# Nanobody variants against a bacterial HTH cro/C1-type domain-containing protein

The target was an HTH cro/C1-type domain-containing protein from bacteria.

Target sequence: MKYKTLSQVHTEAMNDHEYSAAFEAEEASELLRETLATWRKDAGLTSAQVAERMGIKAPTISRMEKNASRMSIQTLVRYARACGVNFKIQQV

Starting nanobody, numbered sequentially along the chain: QLQLVESGGGLVQAGGSMRLSCAASGSIVPYIMGWHRQAPGKQRELVAAIRRTFTYYDDSVKGRFTISRDNTKNTVYLQMNSLKVEDTAVYYCARENPLIVGATYWGQGTQVTVSS

All structures and outcomes described here were computed, and remain predictions that no experiment has checked.

## A94S

The first variant carried A94S, at the base of the binder's CDR3, and predicted binding was essentially unaffected. The starting design could not be placed reliably on the target, so Ala94 had no contacts to compare. Ser94, which added a small hydroxyl group, only grazed target Leu6. The starting design remained the parent, the best design so far and the basis for the next swap.

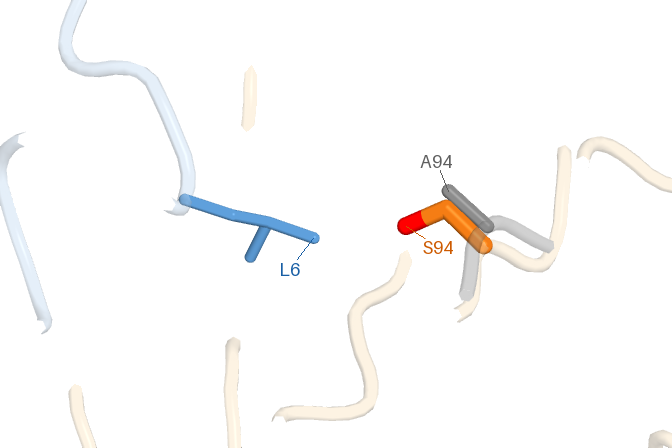
A94S is shown beside target Leu6, with the old side chain in gray, the new one in orange and the target in blue. Only one of the repeated predictions is pictured each time, with dashes for its possible hydrogen bonds; a bond that most other predictions lack is treated as absent in the text.

## R51V

The R51V variant, altered in CDR2, was set against the parent, and its predicted binding was far superior. The nanobody now took up a well-defined position, with its Val51 resting against target Tyr19.

Arginine is long, charged and costly to bury, whereas valine offers a compact nonpolar surface to an aromatic ring. Removing an ill-fitting arginine may therefore have mattered as much as the new contact. R51V was carried forward.

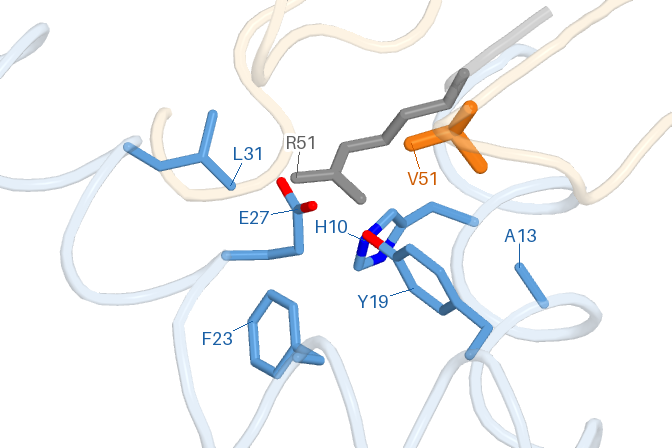
R51V is shown with target His10, Ala13, Tyr19, Phe23, Glu27 and Leu31.

## L99E

Modelled binding under L99E, in CDR3, was severely impaired. In the parent, Leu99 lay against target Leu31 and Leu32, a hydrophobic patch on a helix. With glutamate there, no reliable complex emerged. Pressing a carboxylate against these leucines would strip away its water without supplying a polar partner, which probably explained the loss. Leu99 was retained.

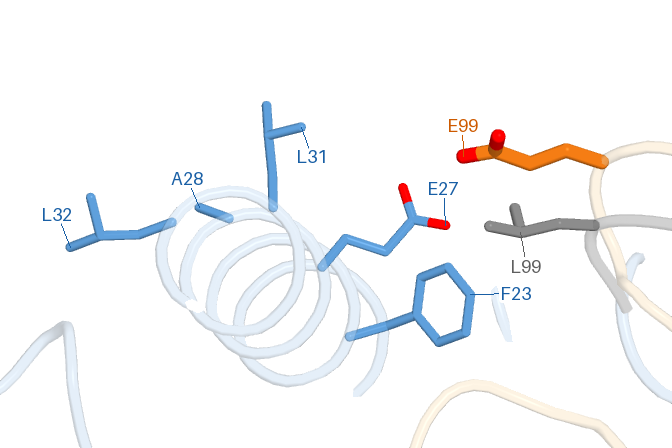
L99E is shown with target Phe23, Glu27, Ala28, Leu31 and Leu32.

## I32V and Y56H

Here I32V in CDR1 and Y56H in CDR2 were examined together, and predicted binding was enhanced. Binder Ile32 had touched target Leu6, Val9 and His10; the shorter valine kept Leu6 and His10 but no longer reached Val9. Binder His56 lay against target Lys4 and Val9, as the tyrosine had. Elsewhere, the binder's framework residue Leu46 lost its contact with target Leu6.

Both swaps trimmed a side chain while keeping its general shape, which may have eased a tight fit. The contacts alone did not explain the gain, and neither swap could be credited separately. Both passed into the new parent.

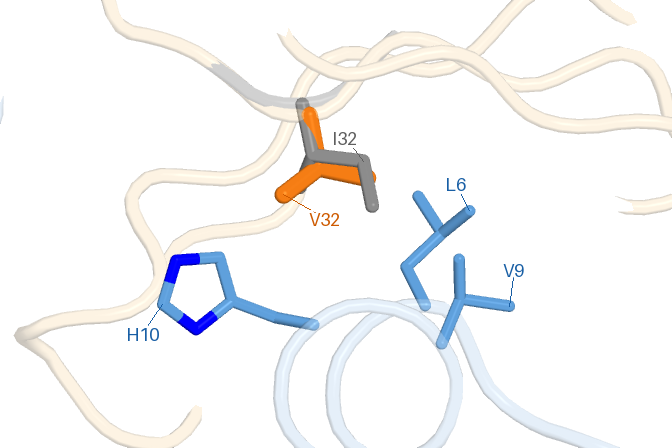
I32V is shown with target Leu6, Val9 and His10.

## V32M

Compared with the new parent, the CDR1 variant V32M was far inferior in computed binding. Binder Met32 kept the valine's contacts with target Leu6 and His10 and also reached Val9, so touching more of the target did not make a better design. Methionine is longer and more flexible than valine or isoleucine, and it may have crowded this helix face or paid a price for being held still. Val32 stayed.

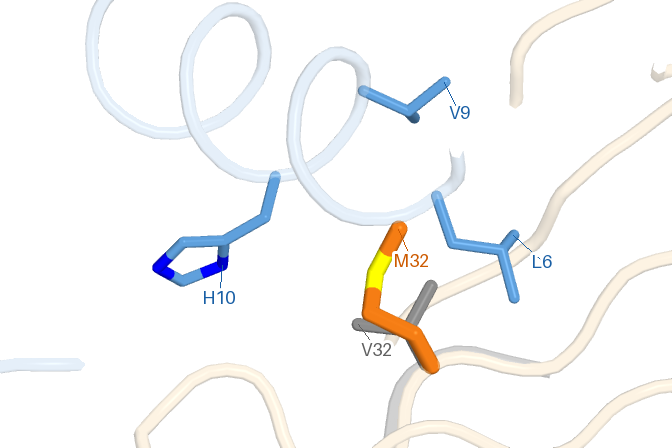
V32M is shown with target Leu6, Val9 and His10.

## N97L

Under the CDR3 swap N97L, predicted binding was greatly impaired. The parent's Asn97 made a hydrogen bond to target Thr35, whereas the variant had no dependable placement on the target. Leucine is close to asparagine in size, but its side chain cannot form hydrogen bonds. This suggested that the polar amide mattered, for engaging the threonine or perhaps for shaping the loop. The swap was dropped.

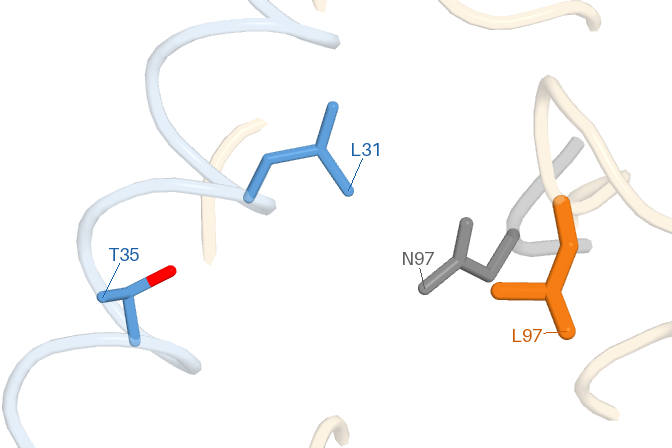
N97L is shown with target Leu31 and Thr35.

## R52L and I100S

This variant combined R52L in CDR2 with I100S in CDR3, and modelled binding was sharply diminished. Binder Arg52 had rested against target Tyr19 and Ala22 while forming salt bridges with Glu26 and Glu27. Leucine touched target Tyr19, Ala22, Phe23 and Glu26 but could not pair with the charges. Binder Ile100 had leaned on target Thr35, while serine made no lasting contact.

Other binder residues shifted too. Tyr31 lost its contact with target Leu31 and its hydrogen bond to target Glu34, and Pro30 traded target Leu31 for Glu26. Val32 gained target Val9, and Leu46 gained target Leu6. The missing salt bridges were a plausible cause of the decline, but the two swaps were not separated. Neither was kept.

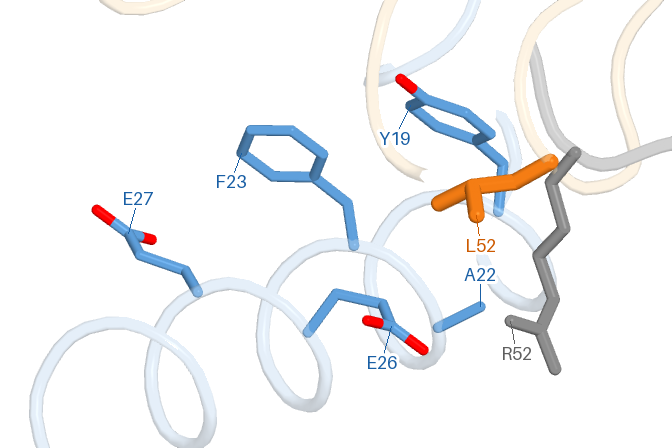
R52L is shown with target Tyr19, Ala22, Phe23, Glu26 and Glu27.

## A49R

Set against the parent, the CDR2 variant A49R was predicted to bind far less well. The methyl group of binder Ala49 had sat against target Val9, and with arginine the complex was no longer well defined. A site that accommodated alanine beside a nonpolar residue probably had neither the room nor the polar partners for a long, charged side chain. The parent was unchanged.

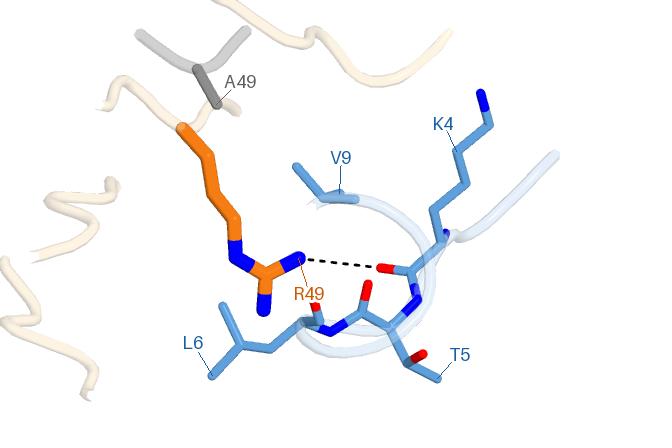
A49R is shown with target Lys4, Thr5, Leu6 and Val9.

## V29K

Predicted binding under V29K, in CDR1, was improved. Binder Val29 had only brushed target Glu27 and Glu30. Lysine formed salt bridges with target Glu26, Glu27 and Glu30, and also lay along Glu30.

These glutamates made an acidic patch to which valine had little to offer, and lysine's reach and positive charge likely accounted for the gain. Unlike the arginines at binder positions 49 and 51, this charge had clear partners. V29K joined R51V, I32V and Y56H in the parent.

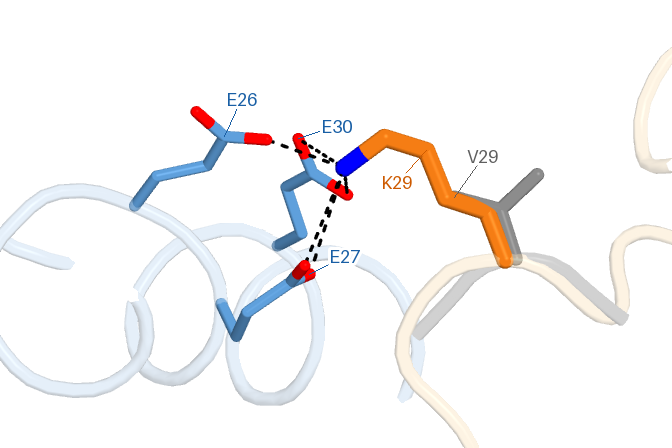
V29K is shown with target Glu26, Glu27 and Glu30.

## I100M

Here I100M in CDR3 was examined, and computed binding was about the same. Binder Met100 kept the contact with target Thr35 and extended to Thr38, and binder Asn97 gained a hydrogen bond to the backbone of target Leu31. In exchange, binder Tyr31 lost touch with target Leu31, and binder Leu99 lost a contact with target Phe23 that was present in this parent. The gains and losses may have cancelled. Ile100 was retained.

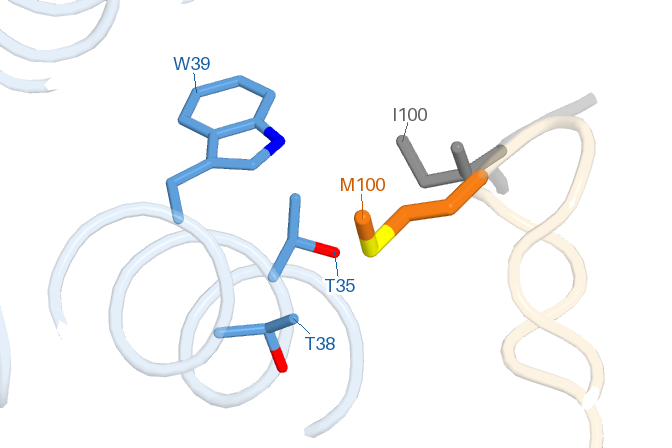
I100M is shown with target Thr35, Thr38 and Trp39.

## P30K and P98Y

The variant with P30K in CDR1 and P98Y in CDR3 was compared with the parent, and its predicted binding was far inferior. Binder Pro30 had contacted target Glu30 and Leu31, and binder Pro98 had contacted target His10 and Leu31. Without them, the nanobody found no convincing position.

Proline both stiffens a loop and supplies a compact nonpolar surface. Larger, more flexible replacements could have disturbed the loop shapes or the fit around target Leu31, although the share of each swap was unknown. Both prolines stayed.

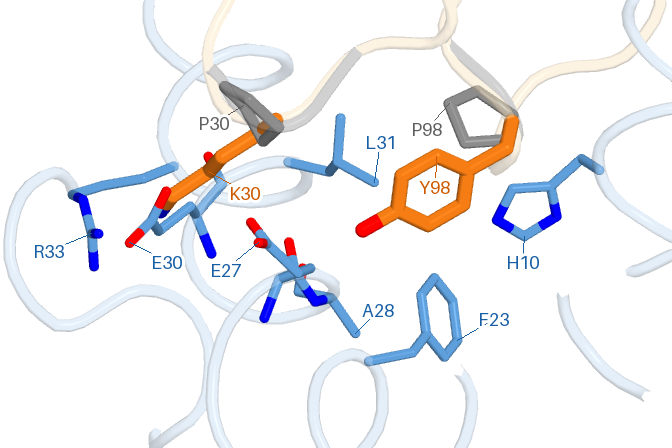
P30K and P98Y are laid onto the parent's pose, among target residues including His10, Glu30 and Leu31.

## G34S

Modelled binding under G34S, in CDR1, was strongly impaired. Glycine and serine alike made only glancing contact with target Leu6, and the differences appeared elsewhere. Binder Val32 exchanged target His10 for Val9, binder His56 lost target Val9, and binder Glu96 lost a hydrogen bond to target Ser7.

Glycine has no side chain, so even a serine may have been enough to displace its neighbours and shift their seating on the target helix. The swap was not kept.

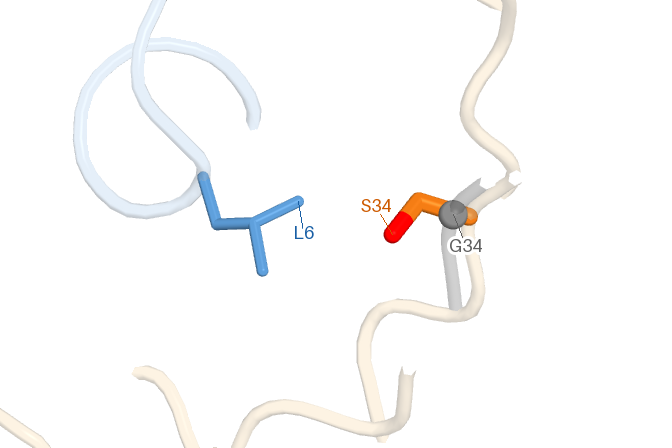
G34S is shown beside target Leu6.

## S27T

The next variant carried S27T in CDR1, which left predicted binding largely unaffected. Binder Ser27 had just skimmed target Glu34, and threonine, with its extra methyl group, made fuller contact. That brought no clear benefit, as might be expected of a conservative change at the rim of an interface. The parent kept Ser27.

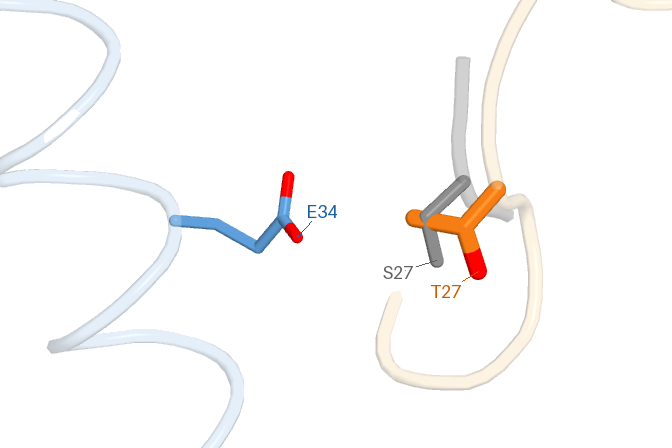
S27T is shown beside target Glu34.

## L99S

Against the parent, the CDR3 variant L99S was far inferior in modelled binding. Binder Leu99 had nestled among target Phe23, Leu31 and Leu32, and the serine variant could not be placed with any certainty. Because an uncharged serine fared badly just as glutamate had, charge alone was unlikely to explain the sensitivity of this position. Both results pointed to a need for hydrophobic bulk, and Leu99 stayed.

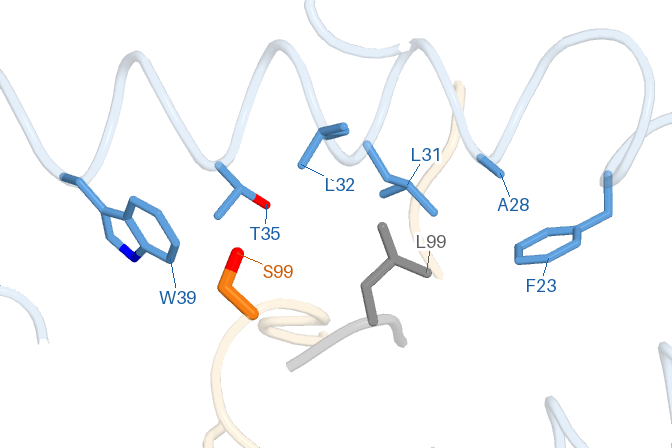
L99S is laid onto the parent's pose, with target Phe23, Ala28, Leu31, Leu32, Thr35 and Trp39.

## V101S

Predicted binding under V101S, in CDR3, was preserved. Valine and serine both made only marginal contact with Gln90, in a target loop. The same kind of change had been very costly at binder position 99, but here there was apparently little hydrophobic contact to lose. The swap offered no clear advantage and was not carried forward.

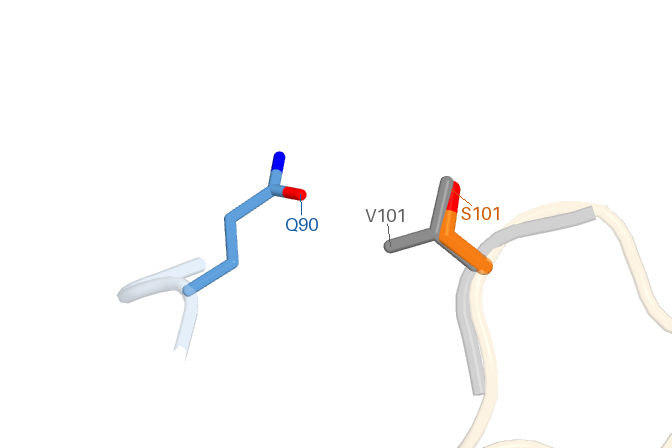
V101S is shown beside target Gln90.

## P30Y and N97F

Here P30Y in CDR1 and N97F in CDR3 were examined together, and computed binding was greatly diminished. In the parent, Pro30 lay against target Glu30 and Leu31, and Asn97 was hydrogen-bonded to target Thr35. With aromatic rings at both positions, no trustworthy arrangement emerged.

Phenylalanine, like leucine earlier, removed the amide at binder position 97, which might have been enough to cause the loss. Pro30 was never changed alone, so its own importance remained uncertain. Neither swap was kept.

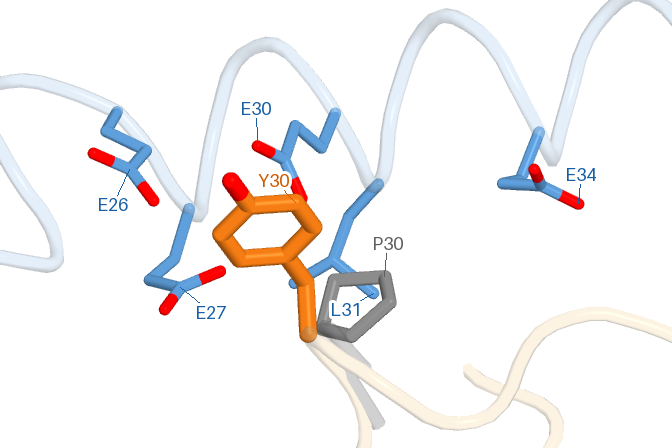
P30Y is laid onto the parent's pose, with target Glu26, Glu27, Glu30, Leu31 and Glu34.

## V32M and I100L

The variant pairing V32M in CDR1 with I100L in CDR3 was inferior to the parent in predicted binding. Binder Met32 touched target Val9 and His10 in place of Leu6 and His10, while binder Leu100 kept the contact with target Thr35. Binder Ala49 and Phe54 both lost target Val9. In the binder's framework, Glu45 gained a hydrogen bond to target Tyr3, and Leu46 gained contact with target Leu6.

Methionine was the likelier cause, given its earlier result alone, and it may have pushed its neighbours off target Val9. The milder decline could not be credited to I100L, because the parent had also acquired V29K in the meantime. Both swaps were dropped.

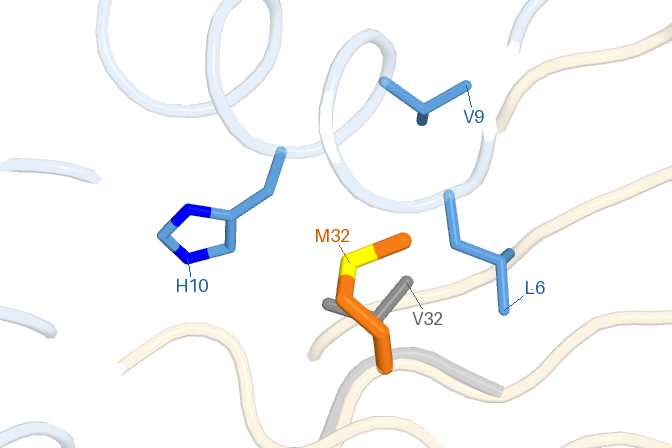
V32M, from the variant that also carried I100L, is shown with target Leu6, Val9 and His10.

## Y31K and R52I

Under Y31K in CDR1 and R52I in CDR2, modelled binding was severely impaired. Binder Tyr31 had contacted target Leu31 and Glu34 and formed a hydrogen bond with the latter. Binder Arg52 had lain against target Tyr19 and Ala22 and paired with Glu26 and Glu27. The variant had no well-defined binding mode.

Lysine might in principle pair with target Glu34, but it lacks tyrosine's broad ring, and isoleucine cannot form salt bridges. Either loss could have been responsible, and the parent was retained.

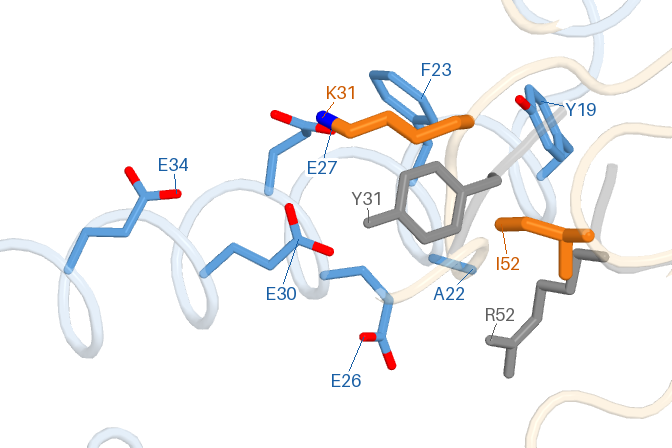
Y31K and R52I are shown with target Tyr19, Ala22, Phe23, Glu26, Glu27, Glu30 and Glu34.

## The design with V29K, I32V, R51V and Y56H

The best design overall carried V29K, I32V, R51V and Y56H. It was predicted to bind far better than the starting nanobody, and its interface was modelled with confidence.

Final sequence: QLQLVESGGGLVQAGGSMRLSCAASGSIKPYVMGWHRQAPGKQRELVAAIVRTFTHYDDSVKGRFTISRDNTKNTVYLQMNSLKVEDTAVYYCARENPLIVGATYWGQGTQVTVSS

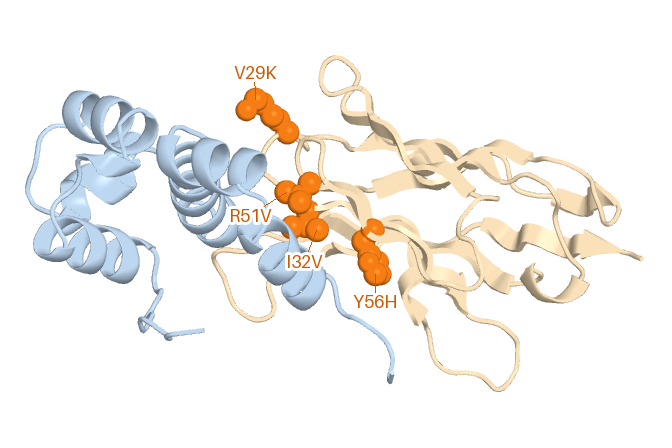
The whole final complex is shown with the target in pale blue, the binder in pale orange and the side chains from V29K, I32V, R51V and Y56H as orange spheres.

## What the predictions favored against this target

The predictions favored nonpolar side chains against the target's hydrophobic helix surfaces. The clearest cases were a compact valine at binder position 51, against target Tyr19, and leucine at 99, against target Phe23, Leu31 and Leu32. Binder Pro30, Tyr31 and Pro98 also gathered around target Leu31, although they were only ever changed in paired swaps.

Polar groups were favored where they had partners. Binder Lys29 complemented the acidic patch of target Glu26, Glu27 and Glu30, and binder Arg52 probably helped there too. The binder's hydrogen bonds ran from Asn97 to target Thr35, from Tyr31 to target Glu34 and from Glu96 to target Ser7, with Asn97 the best supported by a single swap.

Facing target Leu6, Val9 and His10, small binder residues fared best: Val32, Gly34 and Ala49, with His36, Phe54 and His56 making further contacts nearby. Binder positions 27, 100 and 101 tolerated the single swaps tried, without gaining from them.

The changes to avoid, by these predictions, were arginine at binder position 49 or 51, added bulk at 32 or 34, a polar or charged residue at 99, and a hydrophobic replacement for Asn97.